# An antibody Fv against a BlaI/MecI/CopY family regulator

The binder covers two helical stretches and the neighbouring loops of a BlaI/MecI/CopY family transcriptional regulator from Bacteroidales. This surface combines charged residues near the N-terminus, a proline-rich loop and a largely nonpolar helix face.

Target sequence: MKKLTPREEELMQIFWERGPLFVKDIVAGMPDPKPHTNTISTFVRILEEKGFLSHNSFGKSHQYYPIISSDDYQCYTIKGIINKFFNNSFTQMVSTLFKKEDISEEELRELLQKVEEAHKNKE

Starting Fv: VH: QVQLVESGGGLVKPGGSLRLSCAASGFTFSTYQMTWIRQAPGQGLEWVSYISTGGGTIYYADSVKGRFTISRDNAKNSLFLQMNSLRVEDTAVYYCARDQFPQPFNVWGQGTTVTVSS VL: DIQMTQSPSSLSASVGDRVTITCRASQSIEFYLNWYQQKPGKAPKLLIYAASSLHSGVPSRFSGSGSGTDFTLTISSLQPEDFATYYCQQDYDDNVFTFGQGTRLEIK

Modelled complex:
Amino acid sequence: MKKLTPREEELMQIFWERGPLFVKDIVAGMPDPKPHTNTISTFVRILEEKGFLSHNSFGKSHQYYPIISSDDYQCYTIKGIINKFFNNSFTQMVSTLFKKEDISEEELRELLQKVEEAHKNKE
Amino acid sequence: QVQLVESGGGLVKPGGSLRLSCAASGFTFSTYQMTWIRQAPGQGLEWVSYISTGGGTIYYADSVKGRFTISRDNAKNSLFLQMNSLRVEDTAVYYCARDQFPQPFNVWGQGTTVTVSS
Amino acid sequence: DIQMTQSPSSLSASVGDRVTITCRASQSIEFYLNWYQQKPGKAPKLLIYAASSLHSGVPSRFSGSGSGTDFTLTISSLQPEDFATYYCQQDYDDNVFTFGQGTRLEIK
């Protein structure tokens, strides 16, 4: 999965919230003064080239939609952090945060409960 | 009328703390990313910090990491910068600026002055 | 960190002149380059975003070009109100948004 710049993440958030969009619809939903349509088209094409969007053709117009979910992107980003800074150890990351008091014992219990619920759903 | 008004600047000794505020009006504050940018006397612009619409993404310049904390209260249309362990080199006019993809920093306040001096 | 270097640091020009200010990034920032104008005692104003897109209300004598590492701001026919300092700024890096050191434009 390719890395997104902060601006590309902002645009992907629009697609993840609103689903399929034409560039004109993105621009129309932006506050005044509106950006040039060509500028938004450039960003959208970059996201398609990076594999985050695809499109449906409607004559000369393209309706773009996300092909990587927000959840998948968030998971990929977190895994990247764990790999880079915590030697691929989720436990090392959690232990570090707990030692720094950045997470509480109650938060850890909530996490365990969610994991147990997810186990039930998978059998 | 879109407006940003900074406050909370003043004179403080090295090692001290200040909290800057930025009051927004005339637009839906919660839908915009916000930024602090500073300018030392006679110097250029230096980006300080950035916060996303909901506060989920925050960036800091290396010069302020660990000392400054950006925050926002969308219910009060307010942006904040908590500045701790202040140094003489933090002396500057501090601007808040509205960030809007793809037009970054398209609205600025008039600034508030922070002077760090013994 | 991405460093932004402007050239020249200052220049003097006459009304009606064509003025060119350059900005170089220490690595490719694609087209994530913005230009600002600041007059003495005032807050900066956005001129150009995404390397070449003119912000609303900015006179058409201002234009931007470039991509990758080399960018140019051009004023096609300098006016007296264009006396100011000009800054480039990158918003490519997700950890740091940096400004160039500025170019002071003085009117002869």

Binder residues carry the prefix VH or VL, and all others belong to the target. Numbering is sequential along each chain and follows no antibody scheme. All structures and effects here come from computational prediction, not measurement. Each design is built on and compared with the template, meaning the best design so far.

## CDR-L3, CDR-H3 and the target's N-terminal region

VL Y92→T leaves predicted affinity about the same. The CDR-L3 tyrosine rests against target T5, whereas the shorter threonine only grazes T5 and P6, and nearby VL Y32 stops packing against R7. These contacts appear to contribute little. The starting Fv remains the template.

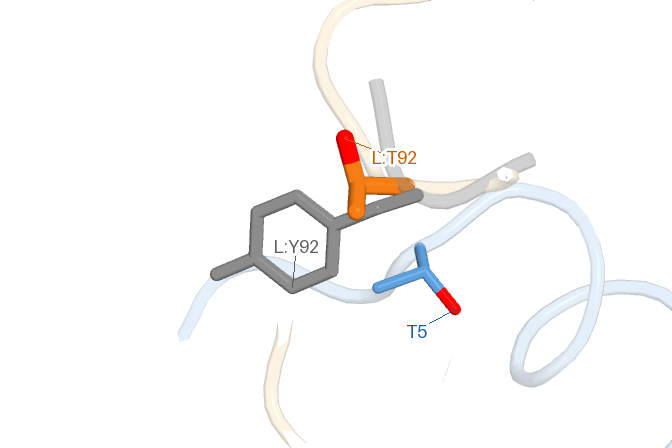
VL Y92→T beside target T5, with the old side chain gray, the new one orange and target residues blue, as in the other close-ups. The close-ups each come from a single predicted structure, whose polar contacts are dashed; the text counts only contacts that most of the models share.

With VL F97→Y, computed binding holds steady. This CDR-L3 phenylalanine has no consistent contact with the target, and the tyrosine, longer by a hydroxyl, just brushes P6. That is probably too marginal to matter, and the change is not kept.

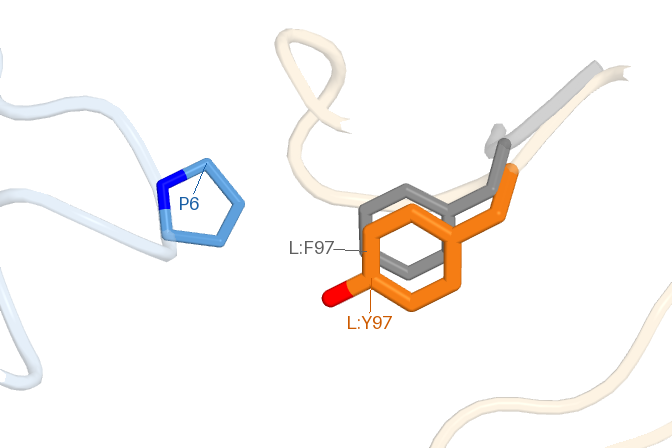
VL F97→Y shown with target P6.

VH F101→D is expected to reduce affinity. In the template, this CDR-H3 ring lies among target R7, E10, L11, M30, I40 and F43, linking both helices and the loop. The variant cannot be placed reliably, so its contacts are unknown. A likely cause is that aspartate removes a broad nonpolar surface and brings negative charge close to E10.

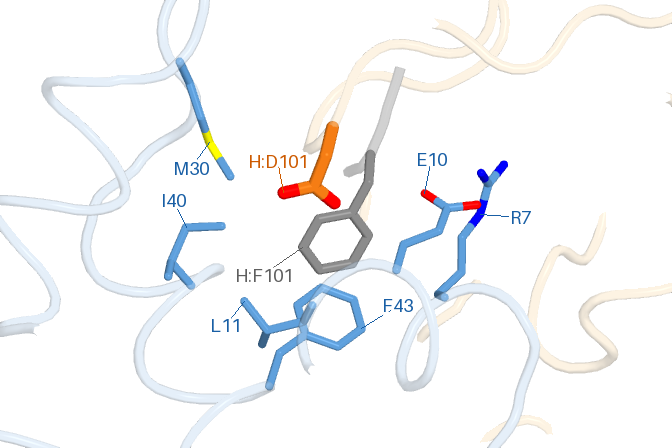
VH F101→D laid onto the template's pose, among target R7, E10, L11, M30, I40 and F43.

Back in CDR-L3, VL Y92→R makes no appreciable difference to predicted affinity. Arginine lies against target T5 as tyrosine does. Its long aliphatic stem can plausibly stand in for the ring, while the charge brings no evident benefit.

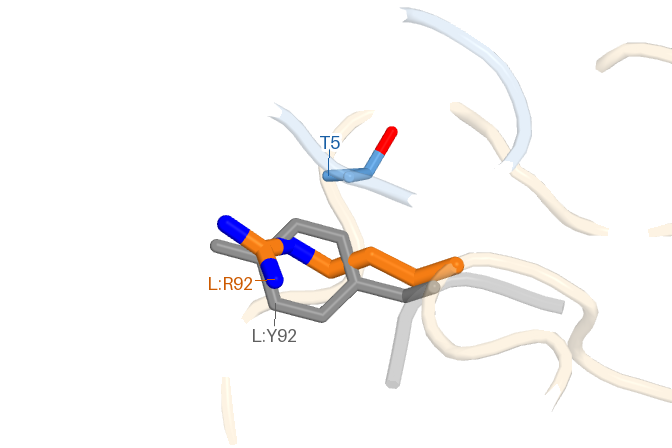
VL Y92→R next to target T5.

Computed binding is also level for VL Y92→F. The ring still meets target T5 without its hydroxyl. Since threonine, arginine and phenylalanine all fare much like tyrosine, this looks like a permissive position. The template keeps VL Y92.

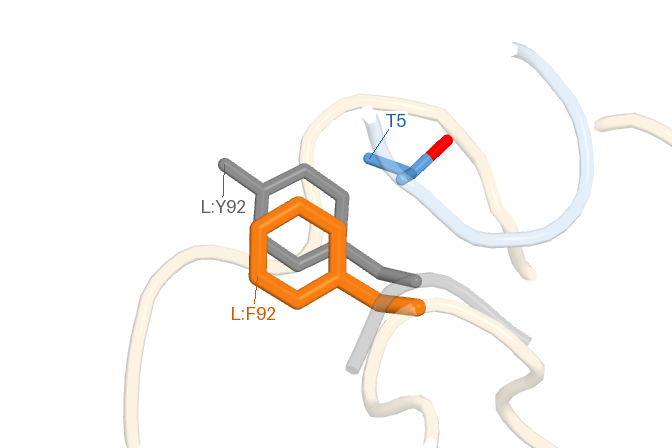
VL Y92→F next to target T5.

## The CDR-L2 region and the contact with target R7

Predicted affinity is lower with VL S53→G. The CDR-L2 serine forms a hydrogen bond with target T39, and the glycine design has no dependable modelled pose. Loss of the hydroxyl could explain the drop, as could the extra backbone freedom that glycine gives a short loop.

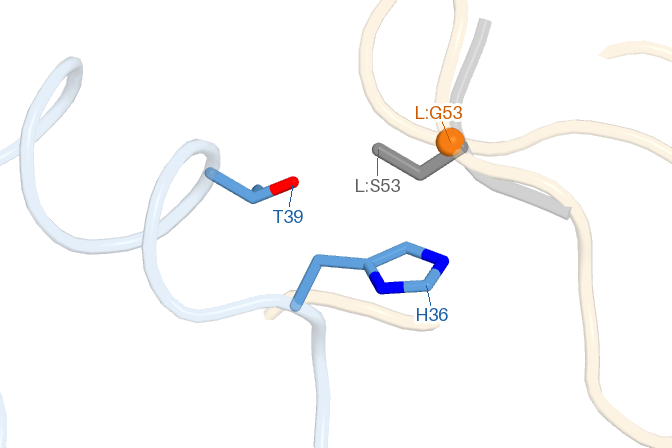
VL S53→G with target H36 and T39.

One residue along, VL L54→N has little effect on computed binding. Leucine hydrogen-bonds to target H36 through its backbone, while asparagine makes only a glancing contact with that histidine. Neither the bond nor the leucine side chain seems essential, and the template stays as it is.

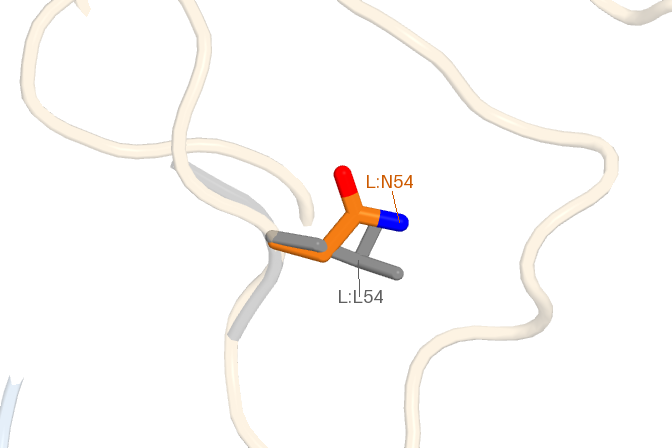
VL L54→N, with no target residue near enough to be drawn.

Computed binding goes down with VL D91→K. The CDR-L3 aspartate packs against target R7 and forms a salt bridge with it. Lysine would replace that attraction with repulsion between positive charges, although this remains an inference because the variant's placement is uncertain.

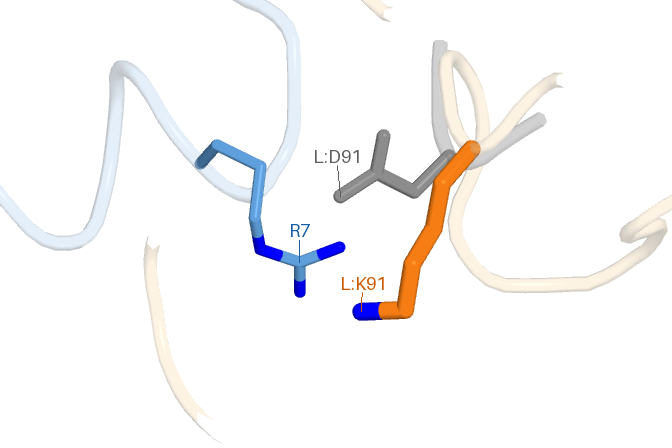
VL D91→K beside target R7.

VL Y49→R, in the framework just before CDR-L2, is expected to reduce affinity. Tyrosine lies against target P35 and T39 and hydrogen-bonds to the backbone of H36. The prediction gives no trustworthy arrangement for the arginine design. Arginine can also donate hydrogen bonds, but its flexible, charged side chain probably substitutes poorly for a rigid ring against proline. The template is still the starting Fv.

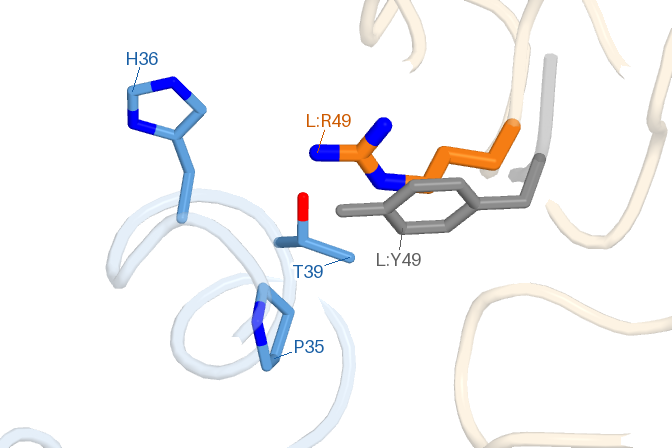
VL Y49→R with target P35, H36 and T39.

## VH and the target's proline-rich loop

With VH Q100→R in CDR-H3, predicted affinity is much higher. Both side chains pack against target P31, and the differences appear elsewhere: VH P102 leaves T39 and F43 and meets M30, while VL A50 comes against F43. The interface may be settling into a better fit. Positive charge might also suit a surface bearing E10 and D32, but no new salt bridge is modelled, and the contacts do not fully explain so large a gain. This design becomes the template.

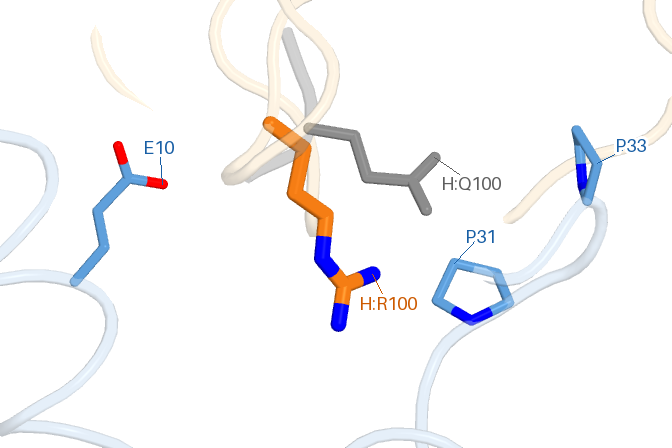
VH Q100→R with target E10, P31 and P33.

VH Y32→S lowers predicted affinity. The CDR-H1 tyrosine only skims target P31, and serine has no persistent target contact. The recently gained packing of VL A50 against F43 also disappears. The ring may therefore help to hold the binding loops in position, and the template retains it.

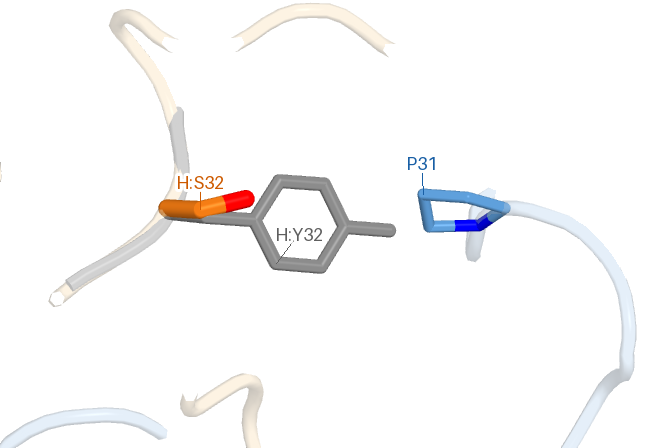
VH Y32→S near target P31.

## CDR-L1 and the base of CDR-H3

Computed binding goes up with VL F31→L. The CDR-L1 phenylalanine spreads over target T42, F43 and I46, whereas leucine keeps only F43. A smaller footprint does not itself explain the gain, but a more compact nonpolar side chain may sit more easily against this helix. The change joins VH Q100→R in the template.

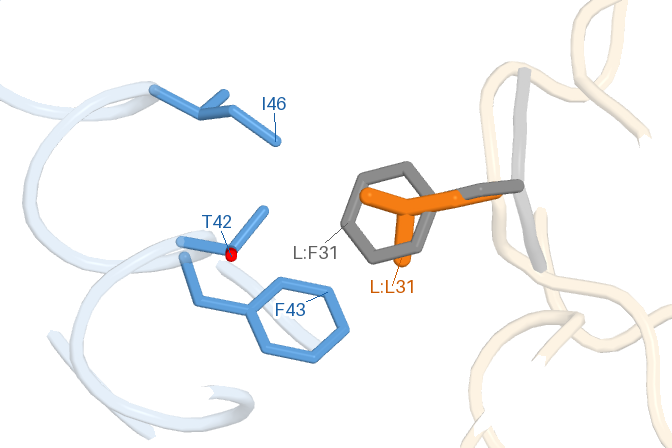
VL F31→L beside target T42, F43 and I46.

VH R98→F is expected to reduce affinity sharply. This arginine at the base of CDR-H3 makes only a faint contact with target D32, and phenylalanine makes no stable one, so direct contacts say little about the size of the loss. Arginine here often supports the conformation of CDR-H3, and its charge may also complement D32. The template keeps it.

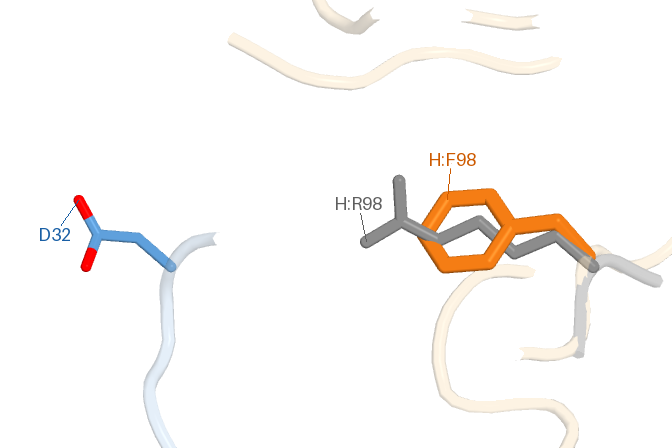
VH R98→F near target D32.

For VL Y32→I in CDR-L1, predicted affinity is essentially unchanged. Tyrosine packs against target T5, R7, E8 and F43 and hydrogen-bonds to E8, while isoleucine retains only the packing at T5. The contacts do not explain this tolerance, which suggests that a well-connected residue can still be replaceable. The change is not carried forward.

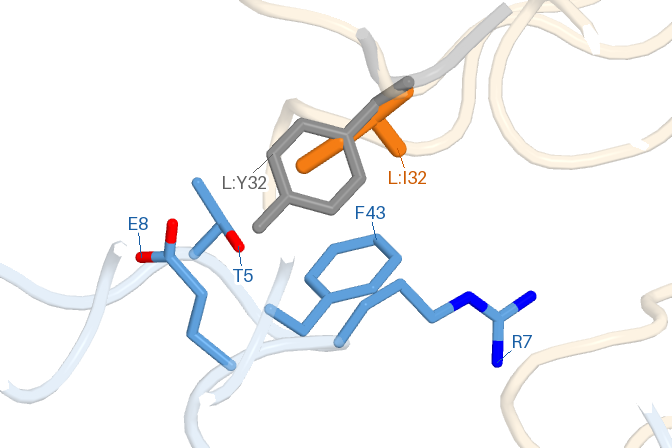
VL Y32→I among target T5, R7, E8 and F43.

## VL loops at the target's N-terminal region and H36

VL D94→F is expected to enhance affinity. In the starting Fv this CDR-L3 aspartate forms a salt bridge with target K3, but in the current template it only packs against P6. Phenylalanine keeps that contact and extends to R7. The ring plausibly suits the nonpolar surfaces of the proline and the arginine stem better than an unpaired carboxylate does. This design is the new template.

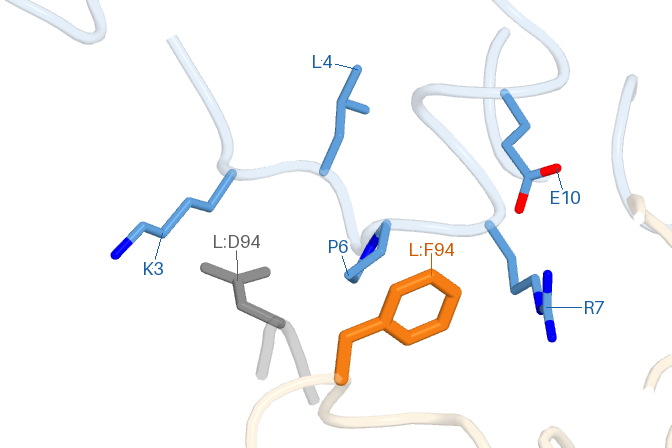
VL D94→F with target K3, L4, P6, R7 and E10.

Computed binding hardly moves with VL Y32→F. The ring stays against target R7 and F43 but loses the hydrogen bonds and packing that tyrosine now makes with T5 and E8. VH F101 also loses touch with M30. Together with the isoleucine design, this suggests that the hydrogen bonds bring little net benefit, perhaps because water can satisfy the same groups. Tyrosine stays in the template.

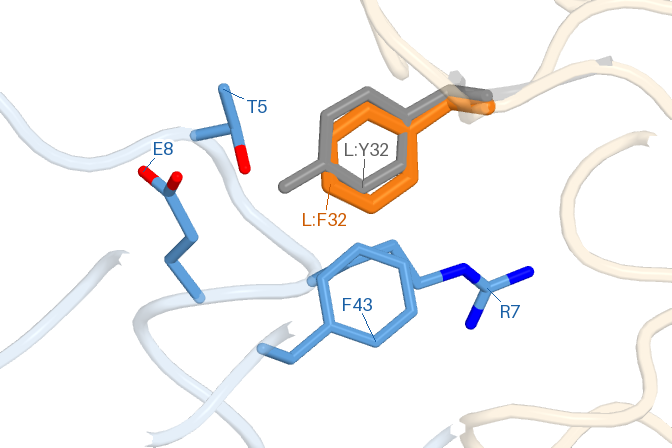
VL Y32→F among target T5, R7, E8 and F43.

VL L54→T in CDR-L2 gives about the same predicted affinity as the template. Threonine preserves the backbone hydrogen bond to target H36, an interaction that needs no particular side chain. As with asparagine, the position appears tolerant, and leucine is retained.

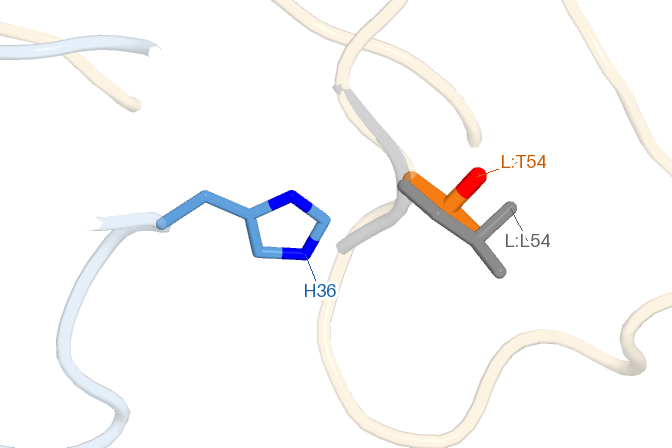
VL L54→T beside target H36.

## The whole interface

The best design combines VH Q100→R / VL F31→L / VL D94→F. Its predicted affinity is much higher than that of the starting Fv, and its interface is modelled with confidence.

Final Fv: VH: QVQLVESGGGLVKPGGSLRLSCAASGFTFSTYQMTWIRQAPGQGLEWVSYISTGGGTIYYADSVKGRFTISRDNAKNSLFLQMNSLRVEDTAVYYCARDRFPQPFNVWGQGTTVTVSS VL: DIQMTQSPSSLSASVGDRVTITCRASQSIELYLNWYQQKPGKAPKLLIYAASSLHSGVPSRFSGSGSGTDFTLTISSLQPEDFATYYCQQDYDFNVFTFGQGTRLEIK

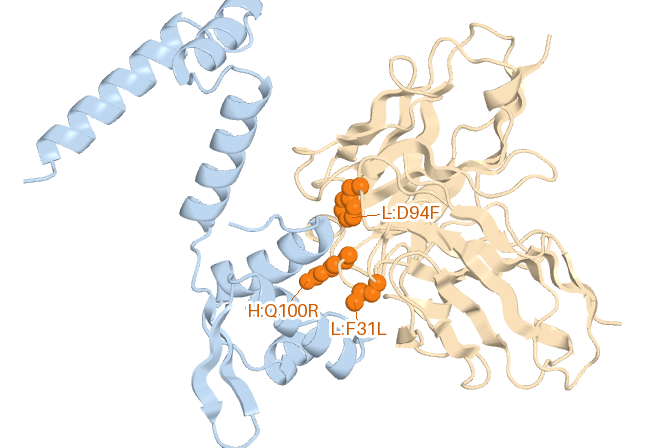
The final complex, with the target pale blue, the binder pale orange and the side chains changed by VH Q100→R / VL F31→L / VL D94→F as orange spheres.

The predictions favor a binder that places a large nonpolar side chain, VH F101, between the target's helices and pairs target R7 with an acid at VL D91. VH D99 also forms a salt bridge with R7, though no design tests it. Around target P35, H36 and T39, they favor tyrosine at VL 49 and a small hydrogen-bonding residue, serine, at VL 53.

Around this core, computed binding benefits most from arginine at VH 100 beside the proline-rich loop. It also gains from a compact hydrophobic residue at VL 31 against F43 and an aromatic ring at VL 94 over P6 and R7. VL positions 32, 54, 92 and 97 accept the substitutions tried without a clear gain.

The changes to avoid, as modelled, are an acid at VH 101, a reversed charge at VL 91, arginine at VL 49 and glycine at VL 53. The predictions also favor keeping VH R98 and VH Y32, even though both make only slight contact with the target.